Tuning a nanobody against a Pseudoalteromonas head-tail connector protein

The chemical problem at this site is that much of it is comfortable in water. The target, a head-tail connector protein from Pseudoalteromonas (possibly just one domain of it), presents helices and loops where acidic and small polar side chains are mixed with some hydrophobic ones. A binder has to make up for the water it displaces from the polar groups while fitting closely over the rest. The structures and outcomes discussed here all come from computational prediction and assessment of the interface, and none is measured.

Target sequence: MLVTTNQAKIQLEIEQDDDYYDEQIPDLIDRATGQVCGDIGRPIFETADQVPEQTEAPIILENLLPYETANLRTACLLQISSLFSNREVETDKPLNKNAAYTTAIKGFKRIIIG

Starting nanobody (VHH): EVQLQASGGGLVQAGGSLRLSCAASGSDWRIFTGAWYRQSPGKERELVAKSVDGTTTYADSVKGRFTISNDAAKNTVDLQMNSLKPEDTAVYYCNAKFESKSVFNQRNEDVWGQGTQVTVSS

Folding the sequences together gives this model.
């Protein structure tokens, strides 16, 4: 797994023993991870045996180096913050202009040849 | 689906010790919150100990005597009970909050185990 519930709470400045958002956090994690996948053009899997045949450029979490996992987690956490802020207000700055986010995903972006 | 199985209850003399254990079934889940509650007849269920990502909270009546520990790798929530008193006699219930170990289809579950009787004799 890429982001735990407690990591999401830390990102959102929610106390660990505050369970008010526990029903919402799983959906936030899924949506954030989906946005990261869309931005990098690559699907993410936990293990190699989960990868369907003919999947192009999969990211396999169990094979990542620690710094790669940290960068990918940072991207997901930033998406979680953005999605959480927008749940009450429709206007926010796009993450594609955020330097921390673009740096976190730079090494994962799909390279298309042809 | 995830289920909790509680064990370790029984009859013990005052001053004795018991270790309660609560184990999750299934490998697709990890515990992020673990807790033990107890209930005596005619009383409301009360929190005994709680662990959230290693941060522990105890009822005043058990501080210094009871220790909660979770093992996310083994998916267990244990309660070590030392210096037991007759007042500790109750049915003990474990509770845990689980999260999916997958990249997608995240789900959180709040699950209760079956009660286990602890009886402390004078």
């Amino acid at each position: 797994m890429l982001v735990t519930t407690n990591q999401a709470k830390i990102q959102l400045e929610i106390e660990q023993d505050d369970d008010y958002y526990d029903e919402q956090i799983p959906d936030l994690i899924d949506r954030a991870t989906g946005q990261v996948c869309g931005d990098i053009g690559r699907p993410i899997f936990e293990t190699a045996d989960q990868v369907p045949e003919q999947t192009e450029a999969p990211i396999i979490l169990e094979n990542l180096l620690p710094y790669e996992t940290a960068n990918l987690r940072t991207a997901c956490l930033l998406q979680i913050s953005s999605l959480f802020s927008n749940r009450e207000v429709e206007t926010d700055k796009p993450l594609n202009k955020n330097a921390a986010y673009t740096t976190a995903i730079k090494g994962f972006k799909r390279i298309i040849i042809g | 689906e995830v289920q909790l199985q509680a064990s370790g209850g029984g009859l013990v003399q005052a001053g004795g010790s018991l270790r309660l254990s609560c184990a999750a079934s299934g490998s697709d889940w990890r515990i992020f919150t673990g807790a033990w509650y107890r209930q005596s007849p005619g009383k409301e269920r009360e929190l005994v100990a709680k662990s959230v990502d290693g941060t522990t909270t105890y009822a005043d009546s058990v501080k210094g005597r009871f220790t909660i520990s979770n093992d996310a790798a083994k998916n267990t929530v244990d309660l070590q009970m030392n210096s037991l008193k007759p007042e500790d006699t109750a049915v003990y219930y474990c509770n845990a909050k689980f999260e999916s170990k997958s990249v997608f289809n995240q789900r959180n579950e709040d699950v209760w185990g079956q009660g286990t009787q602890v009886t402390v004799s004078s």

Residues are numbered sequentially along each chain, without an antibody numbering scheme. Every mutation is in the nanobody, and each variant is compared with the baseline, meaning the best design up to that point.

1. Alanine in place of Glu99, in CDR3, is predicted to be severely damaging. In the baseline, the glutamate lies against the target's Met1 and Thr4 and hydrogen bonds to both the side chain and the backbone of Thr5. A methyl group offers neither that reach nor those acceptors, and the model finds no reliable way to place the variant. The likely lesson is that this glutamate anchors the loop near the target's N-terminus.

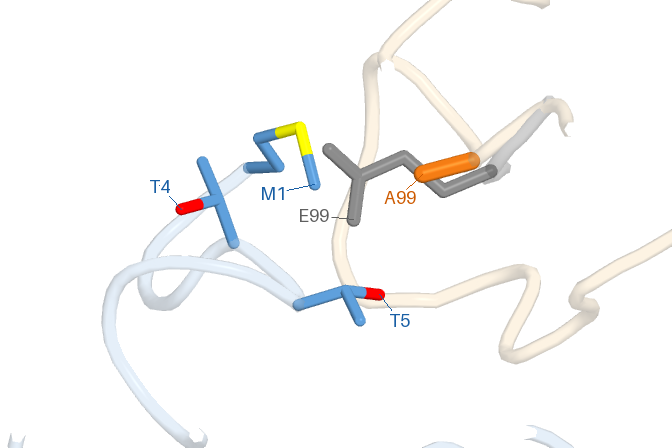
Alanine in place of Glu99, laid onto the baseline pose beside Met1, Thr4 and Thr5, with the old side chain gray, the new one orange and target residues blue. Throughout, dashed lines are the polar contacts of just the one model drawn; the discussion ignores those that don't recur across predictions.

2. With asparagine in place of Asp53, in CDR2, predicted binding is essentially unchanged. The amide keeps the aspartate's contact with target Asn6 and adds a hydrogen bond to Gln16. Elsewhere, the binder's Arg30, Val52 and Glu99 pick up contacts with target Thr4, Asp17 and Thr5, respectively, while binder Asn108 loses its hydrogen bond to Thr5. These shifts may cancel out, and the negative charge appears dispensable. Asp53 stays.

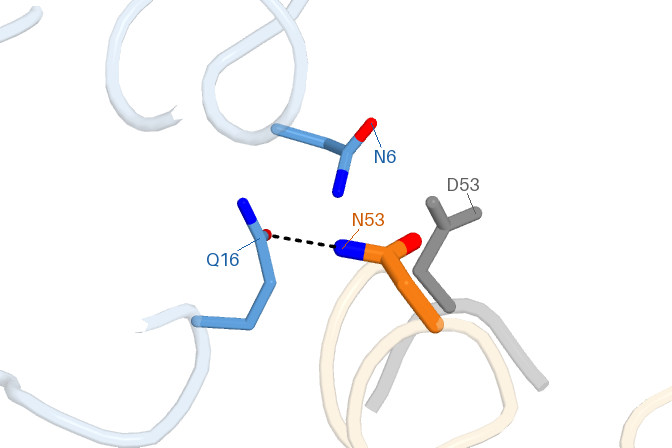
Asparagine in place of Asp53, with target Asn6 and Gln16.

3. Isoleucine in place of Val52, also in CDR2, is predicted to be advantageous. Valine touches only Gln16 of the target, whereas isoleucine extends along the same loop to Asp17. Even polar residues have carbon atoms to rest against, so the extra methylene plausibly improves the fit while preserving valine's branched shape. This variant becomes the baseline.

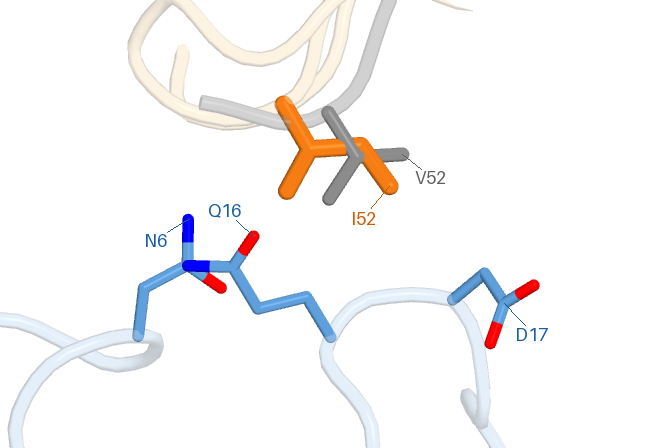
Isoleucine in place of Val52, with target Asn6, Gln16 and Asp17.

4. The nanobody is much less likely to bind, by the model, with lysine in place of Phe32. This CDR1 ring rests against Thr5, at the start of a target helix, and the lysine variant has no trustworthy bound arrangement. A flexible, charged chain is probably a poor substitute for a flat nonpolar face here, even on an acidic target. Phe32 is retained.

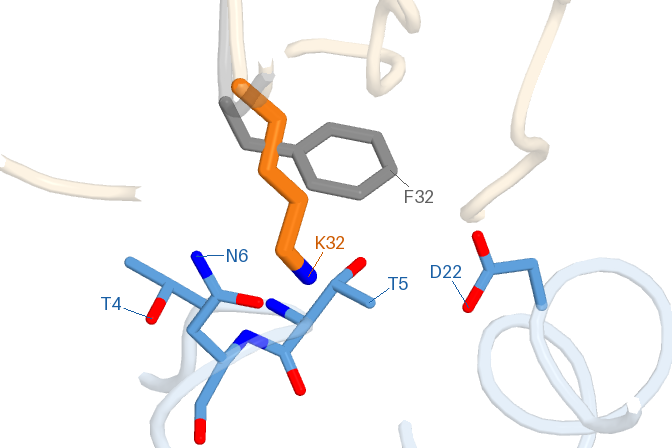
Lysine in place of Phe32, laid onto the baseline pose near target Thr4, Thr5, Asn6 and Asp22.

5. Threonine in place of Ser100, in CDR3, is predicted to be harmless. Either residue only grazes the target's Met1, so the added methyl seems to have little to engage. The backbone of binder Phe32 gains a hydrogen bond to target Asn6, without an appreciable overall benefit. The baseline keeps serine.

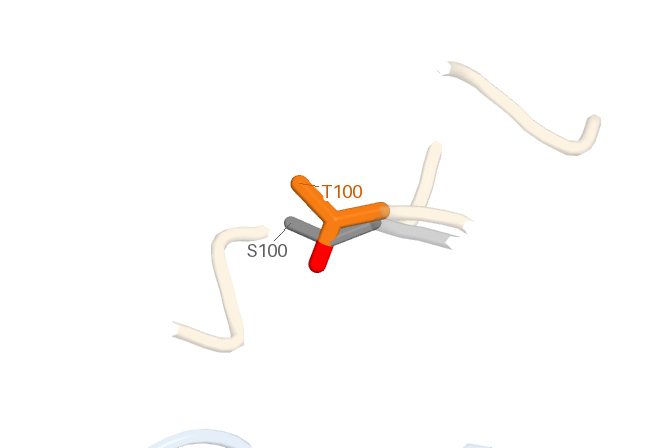
Threonine in place of Ser100, with no target residue close enough to be drawn.

6. Predicted binding is sharply reduced by arginine in place of Asp53. In the current baseline, the aspartate sits against target Asn6 and hydrogen bonds to it; with arginine, the model cannot settle on a convincing complex. Since neutral asparagine is tolerated, losing the negative charge is unlikely to be the cause. Arginine's bulk, its positive charge or both are better suspects, and the mutation is dropped.

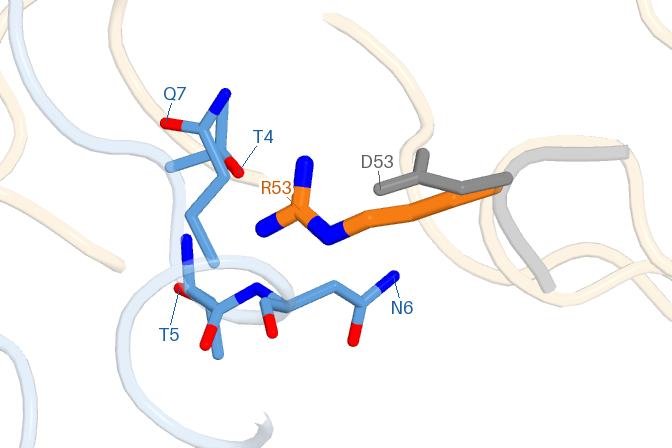
Arginine in place of Asp53, laid onto the baseline pose near target Thr4, Thr5, Asn6 and Gln7.

7. Methionine in place of Ile52 is predicted to be tolerated. It covers the same target residues, Gln16 and Asp17, while binder Phe32 gains a contact and a backbone hydrogen bond with target Asn6. Branching therefore seems optional at position 52, provided the nonpolar side chain reaches far enough. With no clear gain, isoleucine stays.

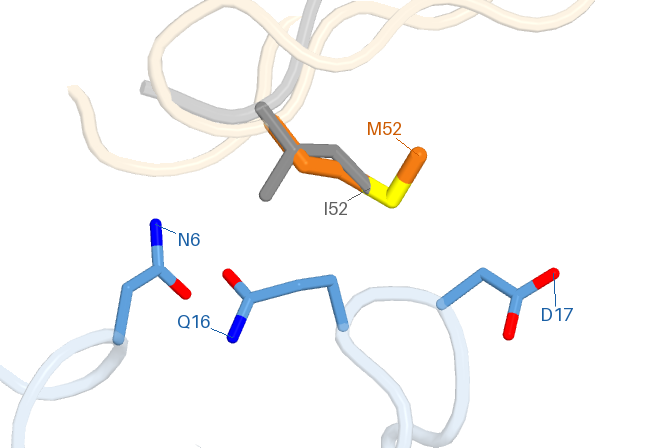
Methionine in place of Ile52, with target Asn6, Gln16 and Asp17.

8. Leucine in place of Phe32 is predicted to be very harmful. The baseline has the aromatic ring against target Thr5, and the leucine variant cannot be positioned with any confidence. Leucine is uncharged and hydrophobic, so lysine's charge cannot be the whole story at this position. The ring's shape may matter, either against the target or in supporting the binder's own loops. The baseline is unchanged.

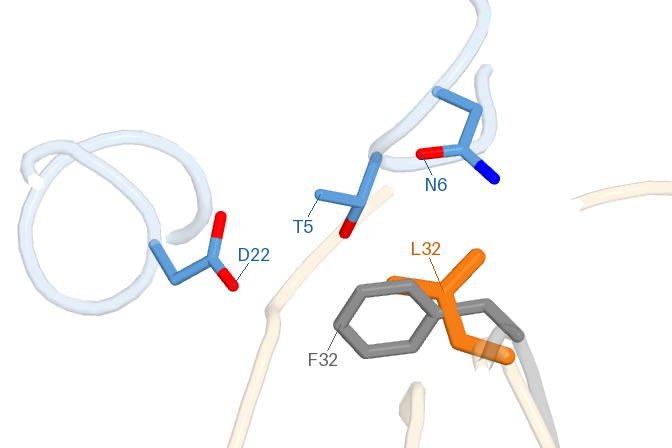
Leucine in place of Phe32, laid onto the baseline pose near target Thr5, Asn6 and Asp22.

9. With leucine in place of Asn108, in CDR3, predicted binding is greatly reduced. The asparagine bridges two parts of the target, hydrogen bonding to Thr5 and to the backbone of Asp22 while lying against Pro26. Leucine is similar in size but has no polar side-chain atoms, and no dependable complex emerges. It would presumably cover those polar groups without satisfying them, so Asn108 remains.

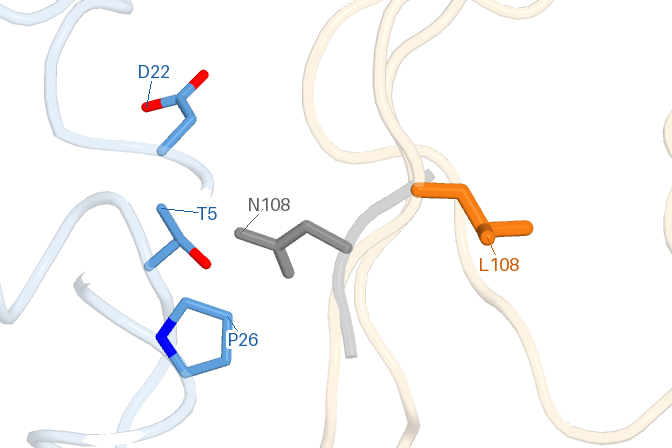
Leucine in place of Asn108, laid onto the baseline pose near target Thr5, Asp22 and Pro26.

10. Tyrosine in place of Phe104, in CDR3, leaves the nanobody about as likely to bind, by the model. Phenylalanine lies on a target helix across Thr33, Gly34 and Cys37, where glycine's lack of a side chain leaves room for a ring. Tyrosine keeps Thr33 and Cys37, exchanges Gly34 for Ile44, and hydrogen bonds to the Ile44 backbone. Binder Val103 meanwhile loses contact with target Leu61. This looks like an even trade, and phenylalanine is kept.

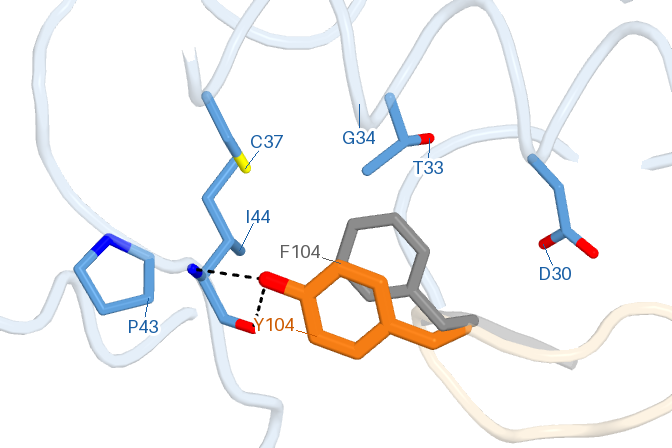
Tyrosine in place of Phe104, with target residues including Thr33, Gly34, Cys37 and Ile44.

11. Predicted binding is improved with arginine in place of Gln106, in CDR3. Like glutamine, it lies along the target's Pro26, Ile29 and Asp30 and hydrogen bonds to Asp30 through its own backbone. The longer side chain also reaches the backbone of target Val3 with a new hydrogen bond. Binder Arg30 and Lys101 both come into contact with target Met1, although Val103 lets go of Leu61. Arginine probably helps by tying the helix to the N-terminal segment, and its charge should suit the acidic surroundings. It joins Ile52 in the new baseline.

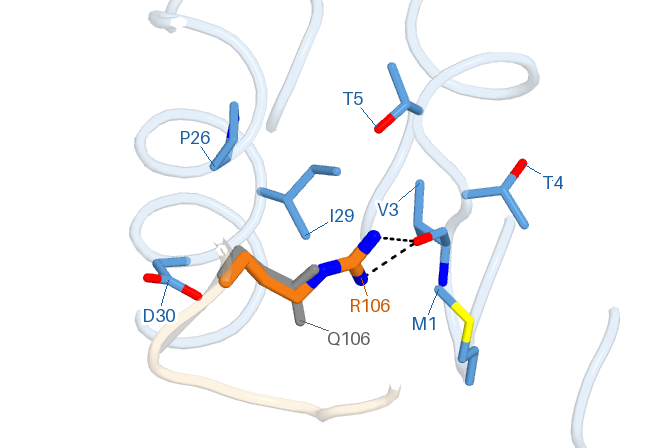
Arginine in place of Gln106, with target residues including Met1, Val3, Pro26, Ile29 and Asp30.

12. Tyrosine in place of Lys97, at the base of CDR3, is predicted to be highly damaging. The lysine forms salt bridges with the target's Asp19 and Asp22, and the model gives no credible placement for the variant. A neutral, rigid ring cannot balance neighbouring carboxylates as an ammonium group can, which is the likeliest explanation, though its bulk may contribute. Lys97 stays.

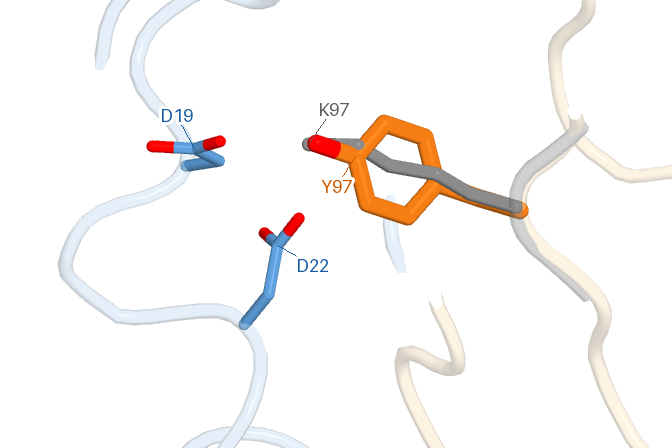
Tyrosine in place of Lys97, laid onto the baseline pose near target Asp19 and Asp22.

13. Glutamate in place of Arg106 makes the nanobody far less likely to bind, by the model. Contacts with target Pro26 and Ile29 survive, as does the binder's backbone hydrogen bond to Asp30. However, the hydrogen bond to Val3 and the close fit against Asp30 disappear, and binder Lys101 leaves target Met1. A carboxylate cannot donate a hydrogen bond to a backbone carbonyl, and this one is probably repelled by Asp30 as well. The baseline keeps arginine.

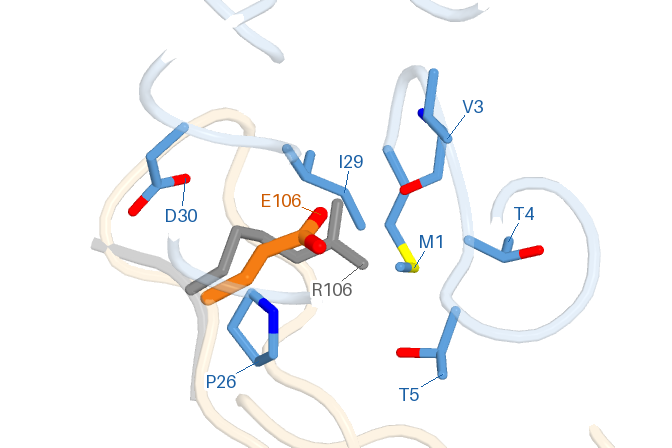
Glutamate in place of Arg106, with target residues including Met1, Val3, Pro26, Ile29 and Asp30.

14. For glycine in place of Asn105, in CDR3, the predicted effect is very harmful. The asparagine's contact is a hydrogen bond from its backbone to target Asp30, which glycine could in principle also make, yet the variant has no reliable binding geometry. The contacts alone do not explain this. Glycine may loosen the loop that presents the binder's Phe104 and Arg106. Asn105 is retained.

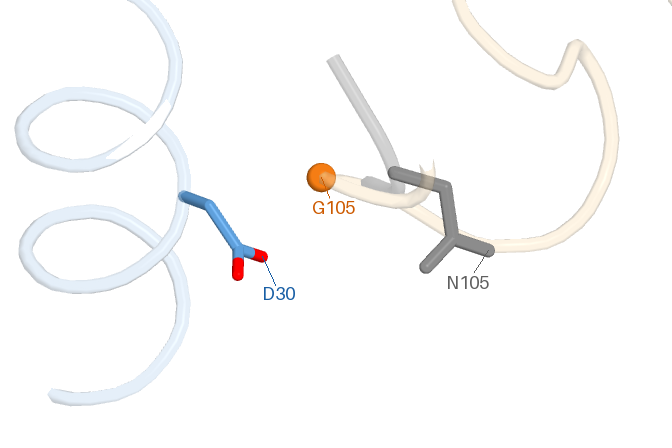
Glycine in place of Asn105, laid onto the baseline pose beside target Asp30.

15. Leucine in place of Arg106 is predicted to be damaging, though less so than glutamate. It still lies along target Pro26, Ile29 and Asp30 and preserves the backbone hydrogen bond to Asp30. The link to target Val3 is lost, and the binder's Arg30 and Lys101 both part from Met1. Nonpolar contact with the helix apparently supplies only part of what arginine offers, so arginine stays.

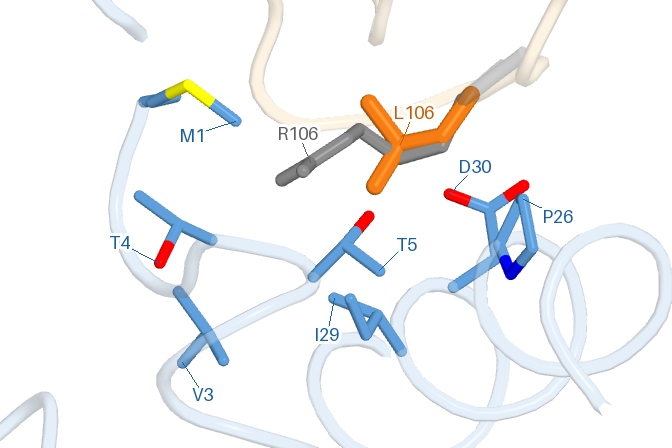
Leucine in place of Arg106, with target residues including Met1, Val3, Pro26, Ile29 and Asp30.

16. Predicted binding is reduced with alanine in place of Phe32. In this baseline, phenylalanine contacts target Thr5 and Asn6 and hydrogen bonds to Asn6 through its backbone, whereas alanine merely brushes Asn6. Binder Arg30 gains a contact with target Thr4, and Lys101 loses Met1. The missing ring plausibly accounts for the decline, but the contacts do not explain why it is milder than with leucine or lysine, which are tested on a baseline without Arg106. Phenylalanine is kept.

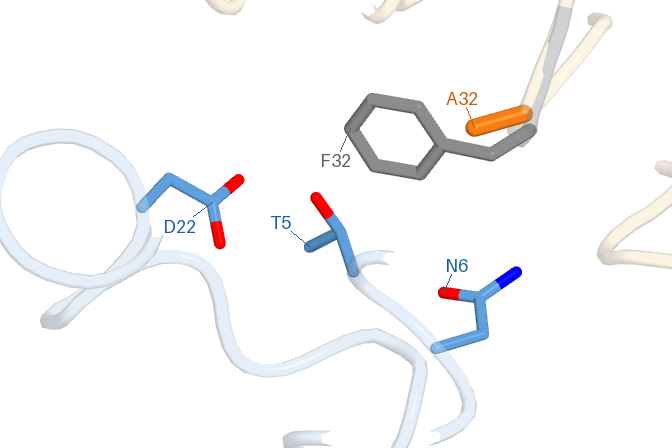
Alanine in place of Phe32, with target Thr5, Asn6 and Asp22.

The best design overall is variant 11, which carries isoleucine in place of Val52 and arginine in place of Gln106. Its interface is modelled with confidence, and its predicted binding is greatly improved over the starting nanobody.

Final sequence: EVQLQASGGGLVQAGGSLRLSCAASGSDWRIFTGAWYRQSPGKERELVAKSIDGTTTYADSVKGRFTISNDAAKNTVDLQMNSLKPEDTAVYYCNAKFESKSVFNRRNEDVWGQGTQVTVSS

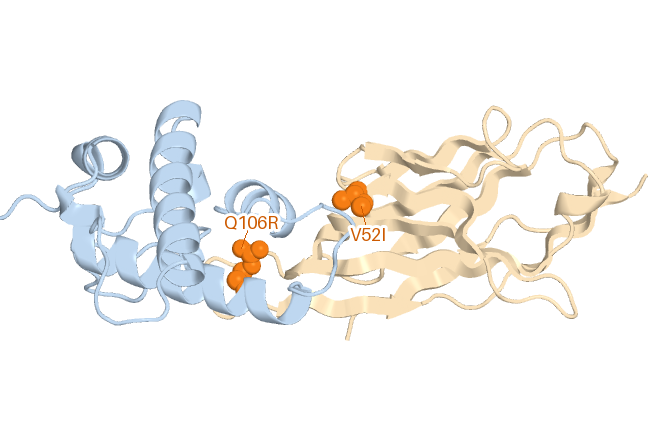
The whole final complex, with the target pale blue, the binder pale orange and the side chains that differ from the start shown as orange spheres.

For this target, the predictions favor an interface carried mainly by CDR3, with polar groups matched to specific partners. That means lysine at binder position 97 for the target's Asp19 and Asp22, glutamate at 99 for Thr5, and asparagine at 108 between Thr5 and the Asp22 backbone. Position 106 does best with arginine, long enough to follow the helix and donate a hydrogen bond to the Val3 backbone, and Asn105 is worth preserving beside it.

Around these, the predictions favor phenylalanine at binder position 32 against the target's Thr5 and Asn6, either phenylalanine or tyrosine at 104 over Thr33 and Cys37, and isoleucine or methionine at 52 along Gln16 and Asp17. Position 53 suits a compact polar residue such as aspartate or asparagine, while 100 accepts serine or threonine. The changes to avoid, by the model, are nonpolar or aromatic substitutes for the polar anchors, loss of the ring at 32, glycine at 105 and an acid at 106. Positive charge is favored only selectively: despite the acidic surface, both lysine at 32 and arginine at 53 are predicted to be very damaging.